The target is a RUN domain-containing protein from Gnathostomata.

Target sequence: MEVSVGESQIQRIIRDLKDAISELNREHKENGEPITDDNTNLYKCCLKLEYLLQFDQKEKTTFLGSRKDYWDYFCNCLAKVKGANDGIRFVKSIPELKTSLGKGRAFIRYSLVHQRLADTVQQCLMNEKLTSDWYYARSPLLKSHLGSDIVDHLYELNEVQFDLASRGHDLDATWPTFAR

Starting minibinder sequence: QISREEYEMLMEIIKMLMRFFKAMAASTSDPDEKDYAEEMLHDLEDLREEIDNKYEEEQEESQ

Co-folded model of the target and the binder:
């Protein structure tokens, strides 16, 4: 596969992420109300961010053969970061979550509610050694200009309030969505 | 398909390994060794949870 094709796709996904974030900001400022789980732009934002966090991720498994995902990457990155453990402890306390991916989704939602998502991702990307253990070179997380763009977009979410249910959604299966 | 005795033995082994790697992480001056110990602790916590989930599922199925 050519590098230029893959990079073009990644830059489009980053653009889609930015657009979803911009719409969330607009809706929040115009309505003055927190963003909730029925918001289509929240769904798009989560899907695009997850795509970026999974792109060219190295295959890792637990001792019993279950797939690891970006949740495990976050846990390893944040283990040594003072004050970064509240979200991880919260997600670990949710007994309904059975998979790495579901825990990752819960952690993103926690981070949105607490306006810590951009700081969290920035802290993880600063650990270049650990990030390279989890991602191949084509990952946007290992390209400083793309990683910086992602973090900058995520910082815009710090002005948005979120009211997301901590339980009641099957995050092991999918992001919350409402069919119409 | 693990017995209660096998489950309890696995939990004690995991507990001992976690104690070992906690001590390694606390005492080492080698940042690579510290990273390794912390990664192992995370993996052992995941293993404990997976064994708990599998054991609980088997107990519910046998009613």
């Amino acid at each position: 596969m050519e590098v230029s094709v893959g990079e073009s796709q990644i830059q489009r996904i980053i653009r889609d992420l930015k657009d979803a974030i911009s719409e969330l900001n607009r809706e929040h400022k115009e309505n003055g109300e927190p963003i909730t789980d029925d918001n289509t732009n929240l769904y798009k934002c989560c899907l695009k961010l997850e795509y970026l966090l999974q792109f060219d991720q190295k295959e890792k498994t637990t001792f019993l053969g279950s797939r690891k995902d970006y949740w495990d990457y976050f846990c390893n990155c944040l283990a040594k970061v003072k004050g970064a453990n509240d979200g991880i402890r919260f997600v670990k306390s949710i007994p309904e979550l059975k998979t790495s991916l579901g825990k990752g989704r819960a952690f993103i939602r926690y981070s949105l509610v607490h306006q810590r998502l951009a700081d969290t991702v920035q802290q993880c990307l600063m650990n270049e050694k650990l990030t390279s253990d989890w991602y191949y070179a084509r990952s946007p997380l290992l390209k400083s200009h793309l990683g910086s763009d992602i973090v900058d977009h995520l910082y815009e979410l710090n002005e948005v309030q979120f009211d997301l249910a901590s339980r009641g959604h099957d995050l092991d299966a999918t992001w919350p969505t409402f069919a119409r | 398909q693990i017995s209660r005795e096998e489950y309890e033995m696995l939990m004690e082994i995991i507990k001992m390994l976690m104690r070992f790697f906690k001590a390694m992480a606390a005492s080492t001056s080698d940042p690579d060794e510290k990273d390794y110990a912390e990664e192992m602790l995370h993996d052992l916590e995941d293993l404990r949870e997976e064994i708990d989930n599998k054991y609980e599922e088997e107990q519910e199925e046998s009613q």

All structures here are predicted, and every statement about binding is computed from them rather than measured.

Step 1 introduces I51L into the starting binder and is predicted to leave binding about the same. Isoleucine at this position on the binder's second helix only grazes target L64, and leucine does likewise. So marginal a contact appears indifferent to how the side chain branches. The starting design remains the parent, the best design so far, on which the next mutation is made.

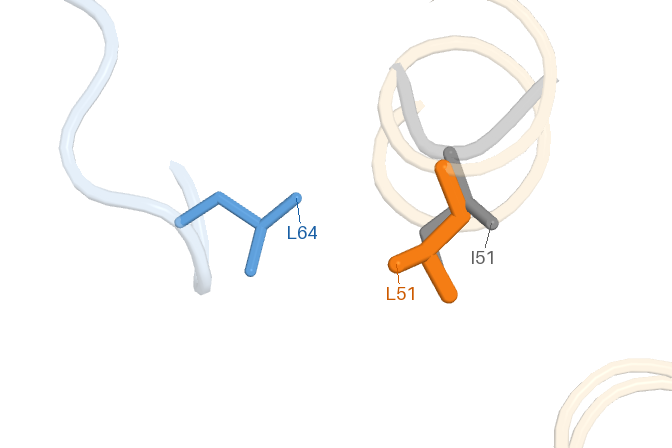
Binder mutation I51L beside target L64, with the old side chain in gray, the new one in orange and the target residue in blue. These views use one predicted model apiece and draw its polar contacts as dashes; a bond that most other predictions lack is treated as absent in the text.

In step 2, D35Q/E39I is predicted to improve binding. Binder D35 forms a salt bridge with target K80, whereas the neutral Q35 only brushes target K80, N127 and L130. Binder I39 rests against target N76, as E39 did, but without a charge. Removing a carboxylate from a packed position may lower the cost of shedding water, though neither mutation can be credited separately. Binder H42 also stops packing against target D72. The double mutant becomes the parent.

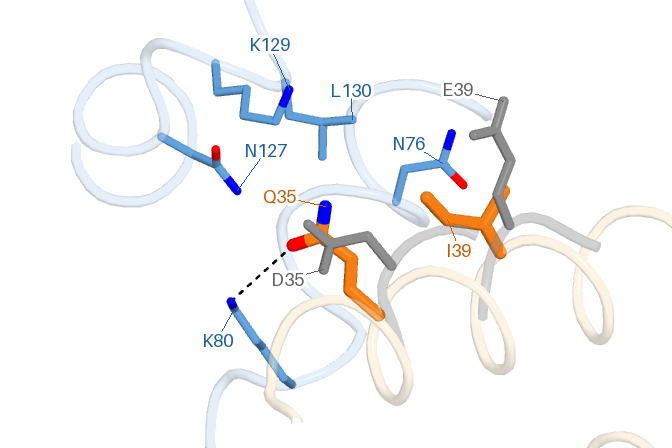
D35Q/E39I with target N76, K80, N127, K129 and L130.

Step 3, L44Y, gives a design predicted to bind better. Binder L44 has no consistent contact with the target, while Y44 lies against F63 in a target loop. Binder K54 also gains packing against the neighbouring target L64. The longer, aromatic side chain plausibly reaches a phenyl ring that leucine cannot. Y44 is carried forward.

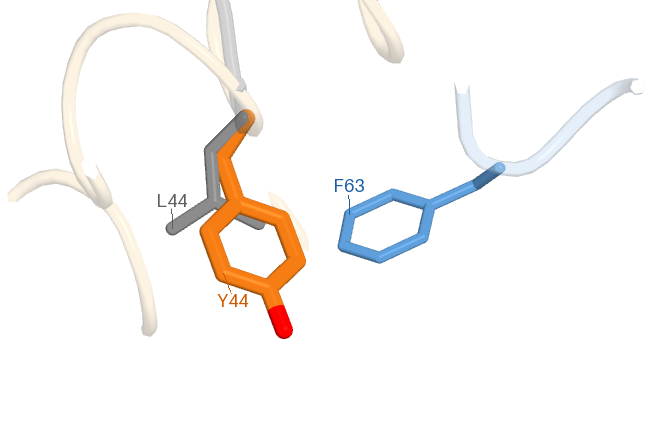
L44Y shown with target F63.

In step 4, L47H is predicted to impair binding severely. In the parent, binder L47 nestles against target F63 and L64; with histidine there, the binder cannot be placed on the target with confidence. A polar ring is probably a poor partner for these hydrophobic loop residues. L47 is retained.

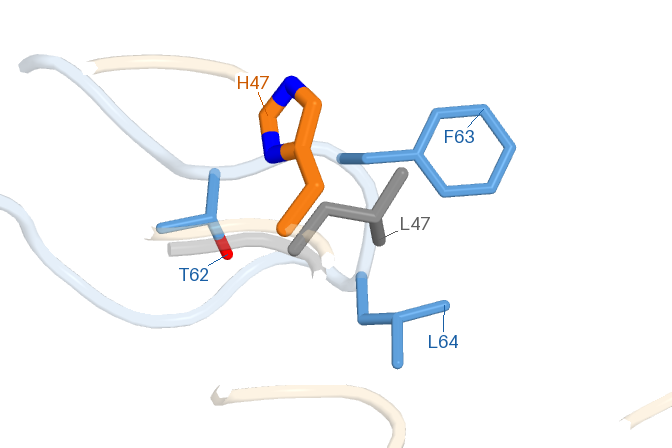
L47H near target T62, F63 and L64.

The D43E variant of step 5 is predicted to bind worse. Binder D43 both packs against target F63 and forms a salt bridge with target K68. Glutamate keeps the bridge but loses the packing, suggesting that its extra methylene spoils a close fit. Further along the helix, binder Q35 shifts from target L130 to target K80, which binder K34 no longer packs against. The parent is unchanged.

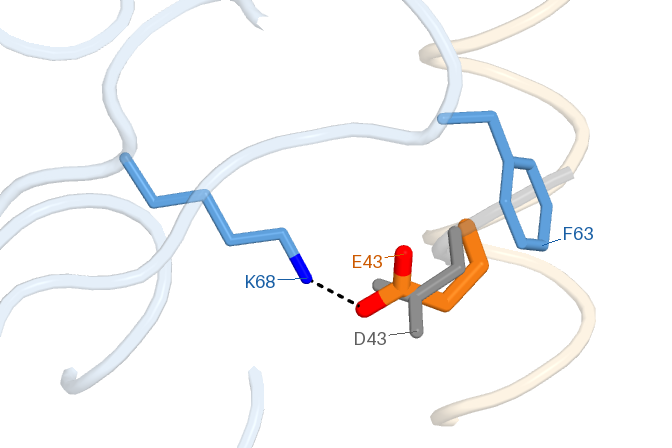
D43E with target F63 and K68.

Step 6 makes E50D, which is predicted to impair binding. Binder E50 hydrogen-bonds to target T62 and S66 and lies against target T62 and L64. Aspartate preserves the bond to T62 and the contact with L64, but gives up the bond to S66 and the packing against T62. The charge is the same, so shorter reach is the likely cause. Elsewhere, target K80 exchanges its packing with binder K34 for a hydrogen bond to binder Q35. E50 stays.

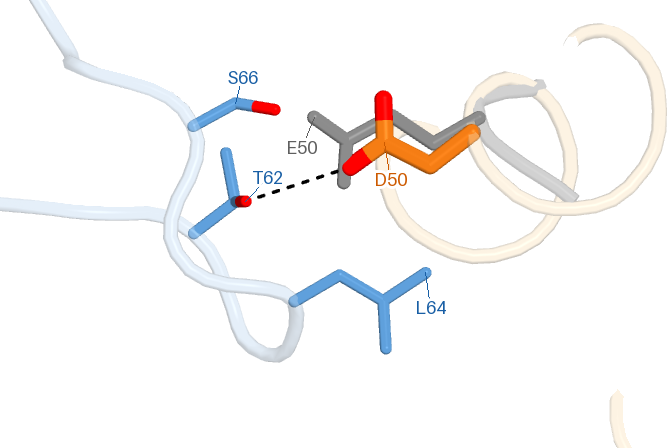
E50D alongside target T62, L64 and S66.

With I39L in step 7, the design is predicted to bind worse. Either isomer sits against target N76, so the direct contact does not explain the difference. Nearby, binder K34 loses its packing with target K80, and binder Q35 moves from target L130 to K80. The β-branched shape of isoleucine may seat this part of the helix better, and the parent keeps it.

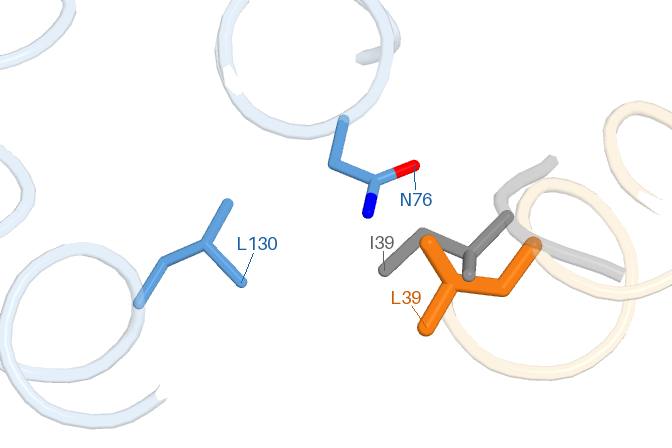
I39L with target N76 and L130.

Step 8 combines K34R/E49D and is predicted to have little effect on binding. Binder K34 packs against target K80, whereas R34 finds no lasting partner. Binder E49 forms a salt bridge with target K103, which the shorter D49 scarcely reaches. Binder Q35 also loses its packing with target L130. These contacts may contribute little, or the mutations may offset one another. Neither is carried forward.

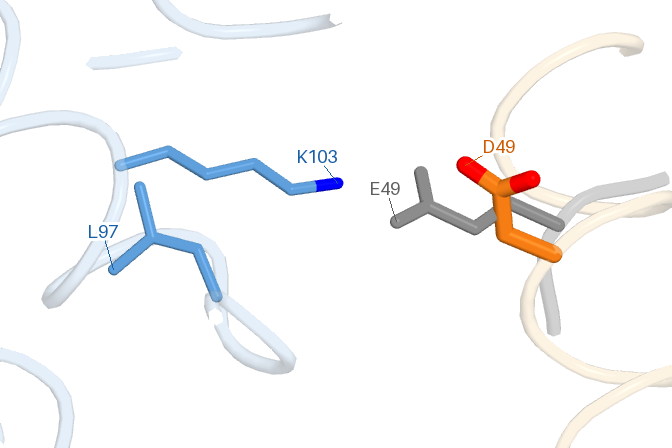
E49D with target L97 and K103.

In step 9, the E50L variant is predicted to bind much worse. Leucine still lies against target L64, but its side chain cannot hydrogen-bond to target T62 or S66, and the packing against T62 disappears. Binder K34 and K54 also lose their packing with target K80 and L64, respectively. Hydrophobic contact alone seems unable to replace a carboxylate that engages the loop's hydroxyl groups. The mutation is discarded.

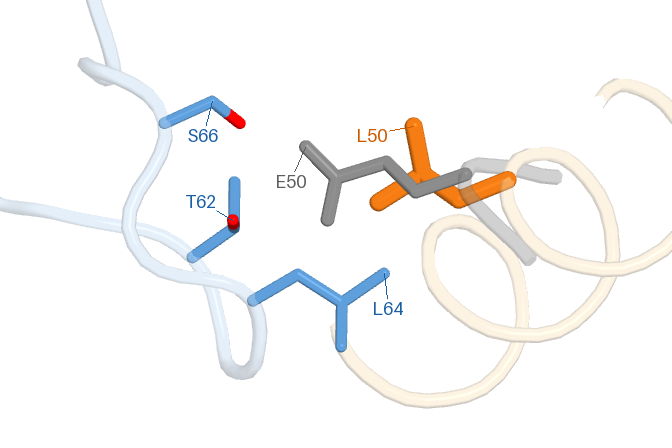
E50L beside target T62, L64 and S66.

Step 10, E38K, leaves predicted binding essentially unchanged. Binder E38 rests on target A79, and lysine keeps that contact while adding a hydrogen bond to the A79 backbone. At the same time, packing is lost between binder K34 and target K80 and between binder Q35 and target L130. Gains and losses may cancel, and the position appears to accept either charge. The parent retains E38.

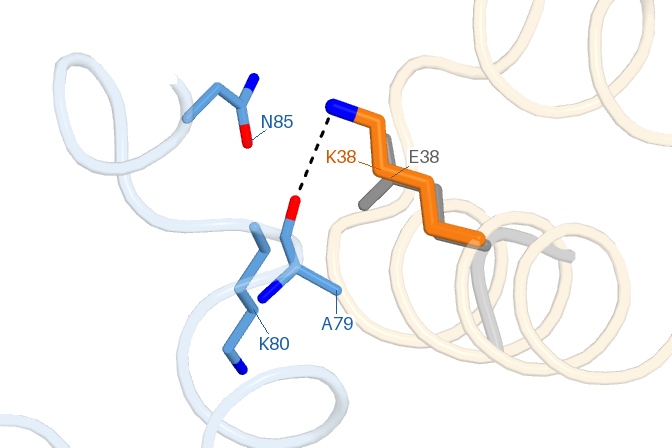
E38K with target A79, K80 and N85.

In step 11, E45T is predicted to impair binding. Binder E45 forms a salt bridge with target K92, while the short, neutral threonine makes no persistent contact. The hydrogen bond from binder N53 to target K98 is lost as well. Removal of the charge pair is the simplest explanation, and the parent stands.

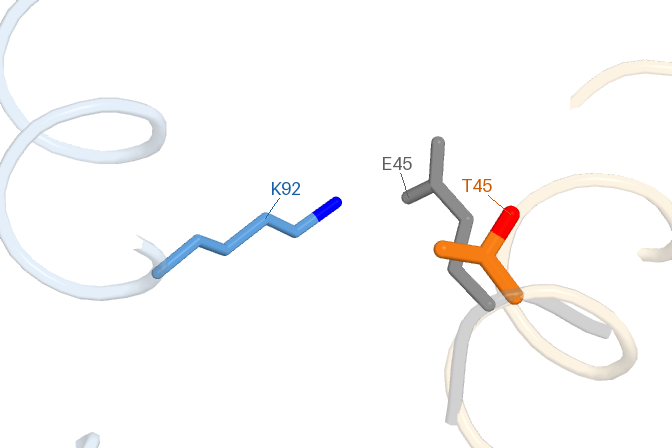
E45T shown with target K92.

Step 12 introduces Y44K and is predicted to impair binding greatly. Binder Y44 lies against target F63 in the parent, but the lysine variant yields no reliable model of the complex. A flexible, charged side chain is presumably a poor substitute for an aromatic ring here, although there are no new contacts to confirm this. Y44 is kept.

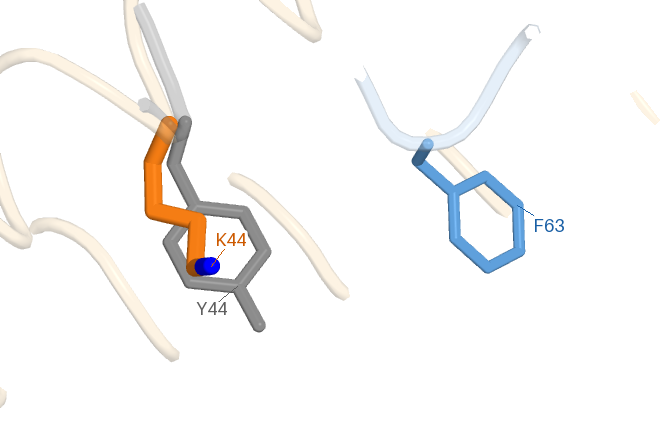
Y44K beside target F63.

Y44D, in step 13, gives a design predicted to bind worse. Aspartate makes no stable contact with the target, so the packing against target F63 is gone. Binder K54 and K34 lose their packing with target L64 and K80, respectively, and binder Q35 moves from target L130 to K80. The penalty is smaller than with lysine, but leucine and side chains of either charge all trail tyrosine, which points to the value of its ring. The parent stays as it is.

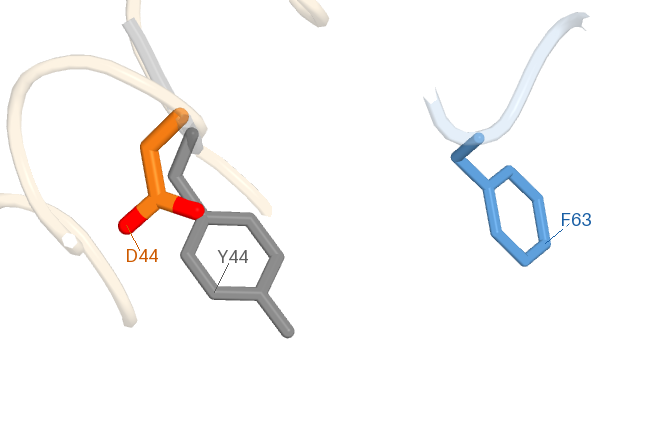
Y44D beside target F63.

In step 14, the D43I variant is predicted to bind far worse. Binder D43 contacts target F63 and pairs with target K68, whereas the isoleucine variant has no dependable placement on the target. Isoleucine might suit a phenyl ring, but it cannot balance the lysine's charge. Taken with D43E, this suggests that the site needs both a negative charge and a short side chain. D43 remains.

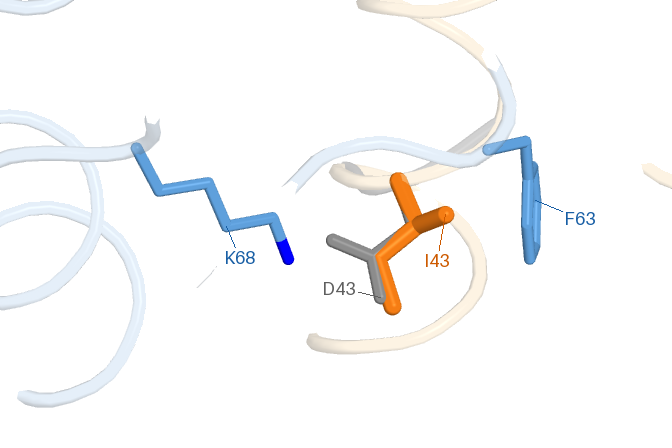
D43I overlaid on the parent's pose, with target F63 and K68.

Step 15, K34E, is predicted to improve binding. Binder K34 packs against target K80, bringing like charges near each other. Glutamate keeps the packing and adds a salt bridge, plausibly turning a repulsion into an attraction. The gain comes despite the loss of packing between binder K54 and target L64. This variant becomes the parent.

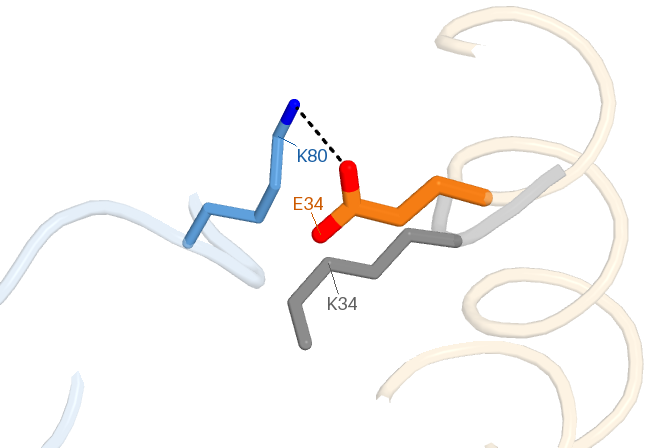
K34E shown with target K80.

With E45D/D46T in step 16, the design is predicted to bind better. Binder D45 maintains the salt bridge that E45 made with target K92. Binder D46 sits close to the similarly charged target D72; threonine removes that pairing and packs against target T62. Relief of repulsion and the new packing offer a likely explanation, but the mutations are not tested separately. Both are carried forward.

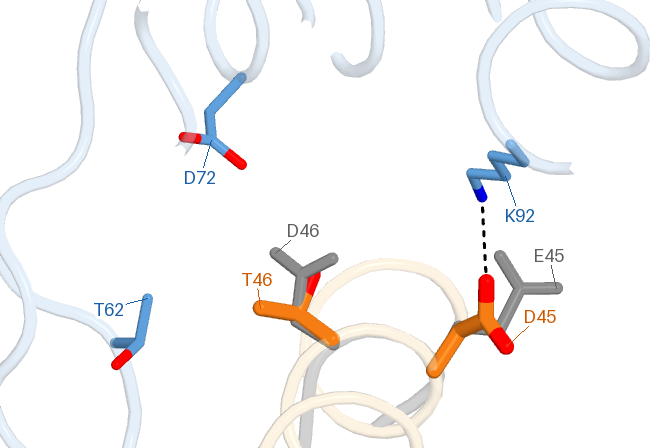
E45D/D46T with target T62, D72 and K92.

In step 17, E50K is predicted to impair binding sharply. Binder E50 hydrogen-bonds to target T62 and S66 and packs against target T62 and L64, while the lysine variant gives no trustworthy arrangement of the complex. Lysine's ammonium group cannot accept hydrogen bonds. Together with E50D and E50L, this suggests a need for an acceptor with the reach of glutamate. The parent keeps E50.

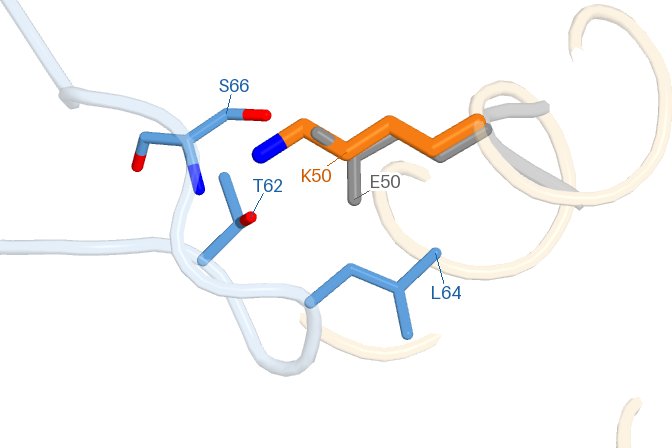
E50K overlaid on the parent's pose, with target T62, L64 and S66.

The best design overall is that of step 16, which carries K34E/D35Q/E39I/L44Y/E45D/D46T. It is predicted to bind far better than the starting design, and its interface is modelled with confidence.

Final binder sequence: QISREEYEMLMEIIKMLMRFFKAMAASTSDPDEEQYAEIMLHDYDTLREEIDNKYEEEQEESQ

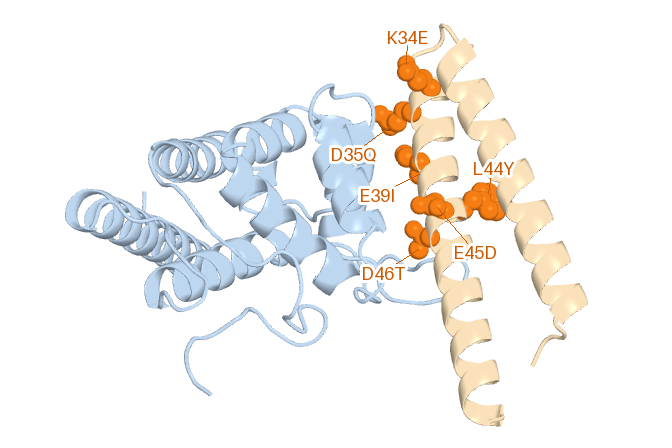
The whole final complex, with the target in pale blue, the binder in pale orange and the side chains that differ from the start as orange spheres.

The predictions favor a binder whose second helix fits closely against the target loop from T62 to K68. Binder positions 43, 44, 47 and 50 are the most sensitive of those tested. They call for a short acid at 43 to meet target F63 and K68, tyrosine at 44 against target F63, leucine at 47 against target F63 and L64, and glutamate at 50 to reach target T62 and S66.

Around this core, the predictions favor acids at binder positions 34 and 45, facing target K80 and K92, although in the final model E34 shows packing without a clear salt bridge. Isoleucine is preferred to leucine at binder position 39, against target N76. Neutral Q35 and T46 on the binder, beside target L130 and T62, are supported only as parts of double mutations. Binder positions 38, 49 and 51 tolerate the changes tried. Binder D32, H42 and N53 make polar contacts with target K129, D72 and K98, respectively, but their importance is untested.

The changes to avoid in the binder, according to the predictions, are lengthening or removing the acid at 43, shortening or removing it at 50, placing a charge at 44 or histidine at 47, and giving up the acid at 45. Like charges facing target K80 and, less certainly, target D72 also appear unfavorable.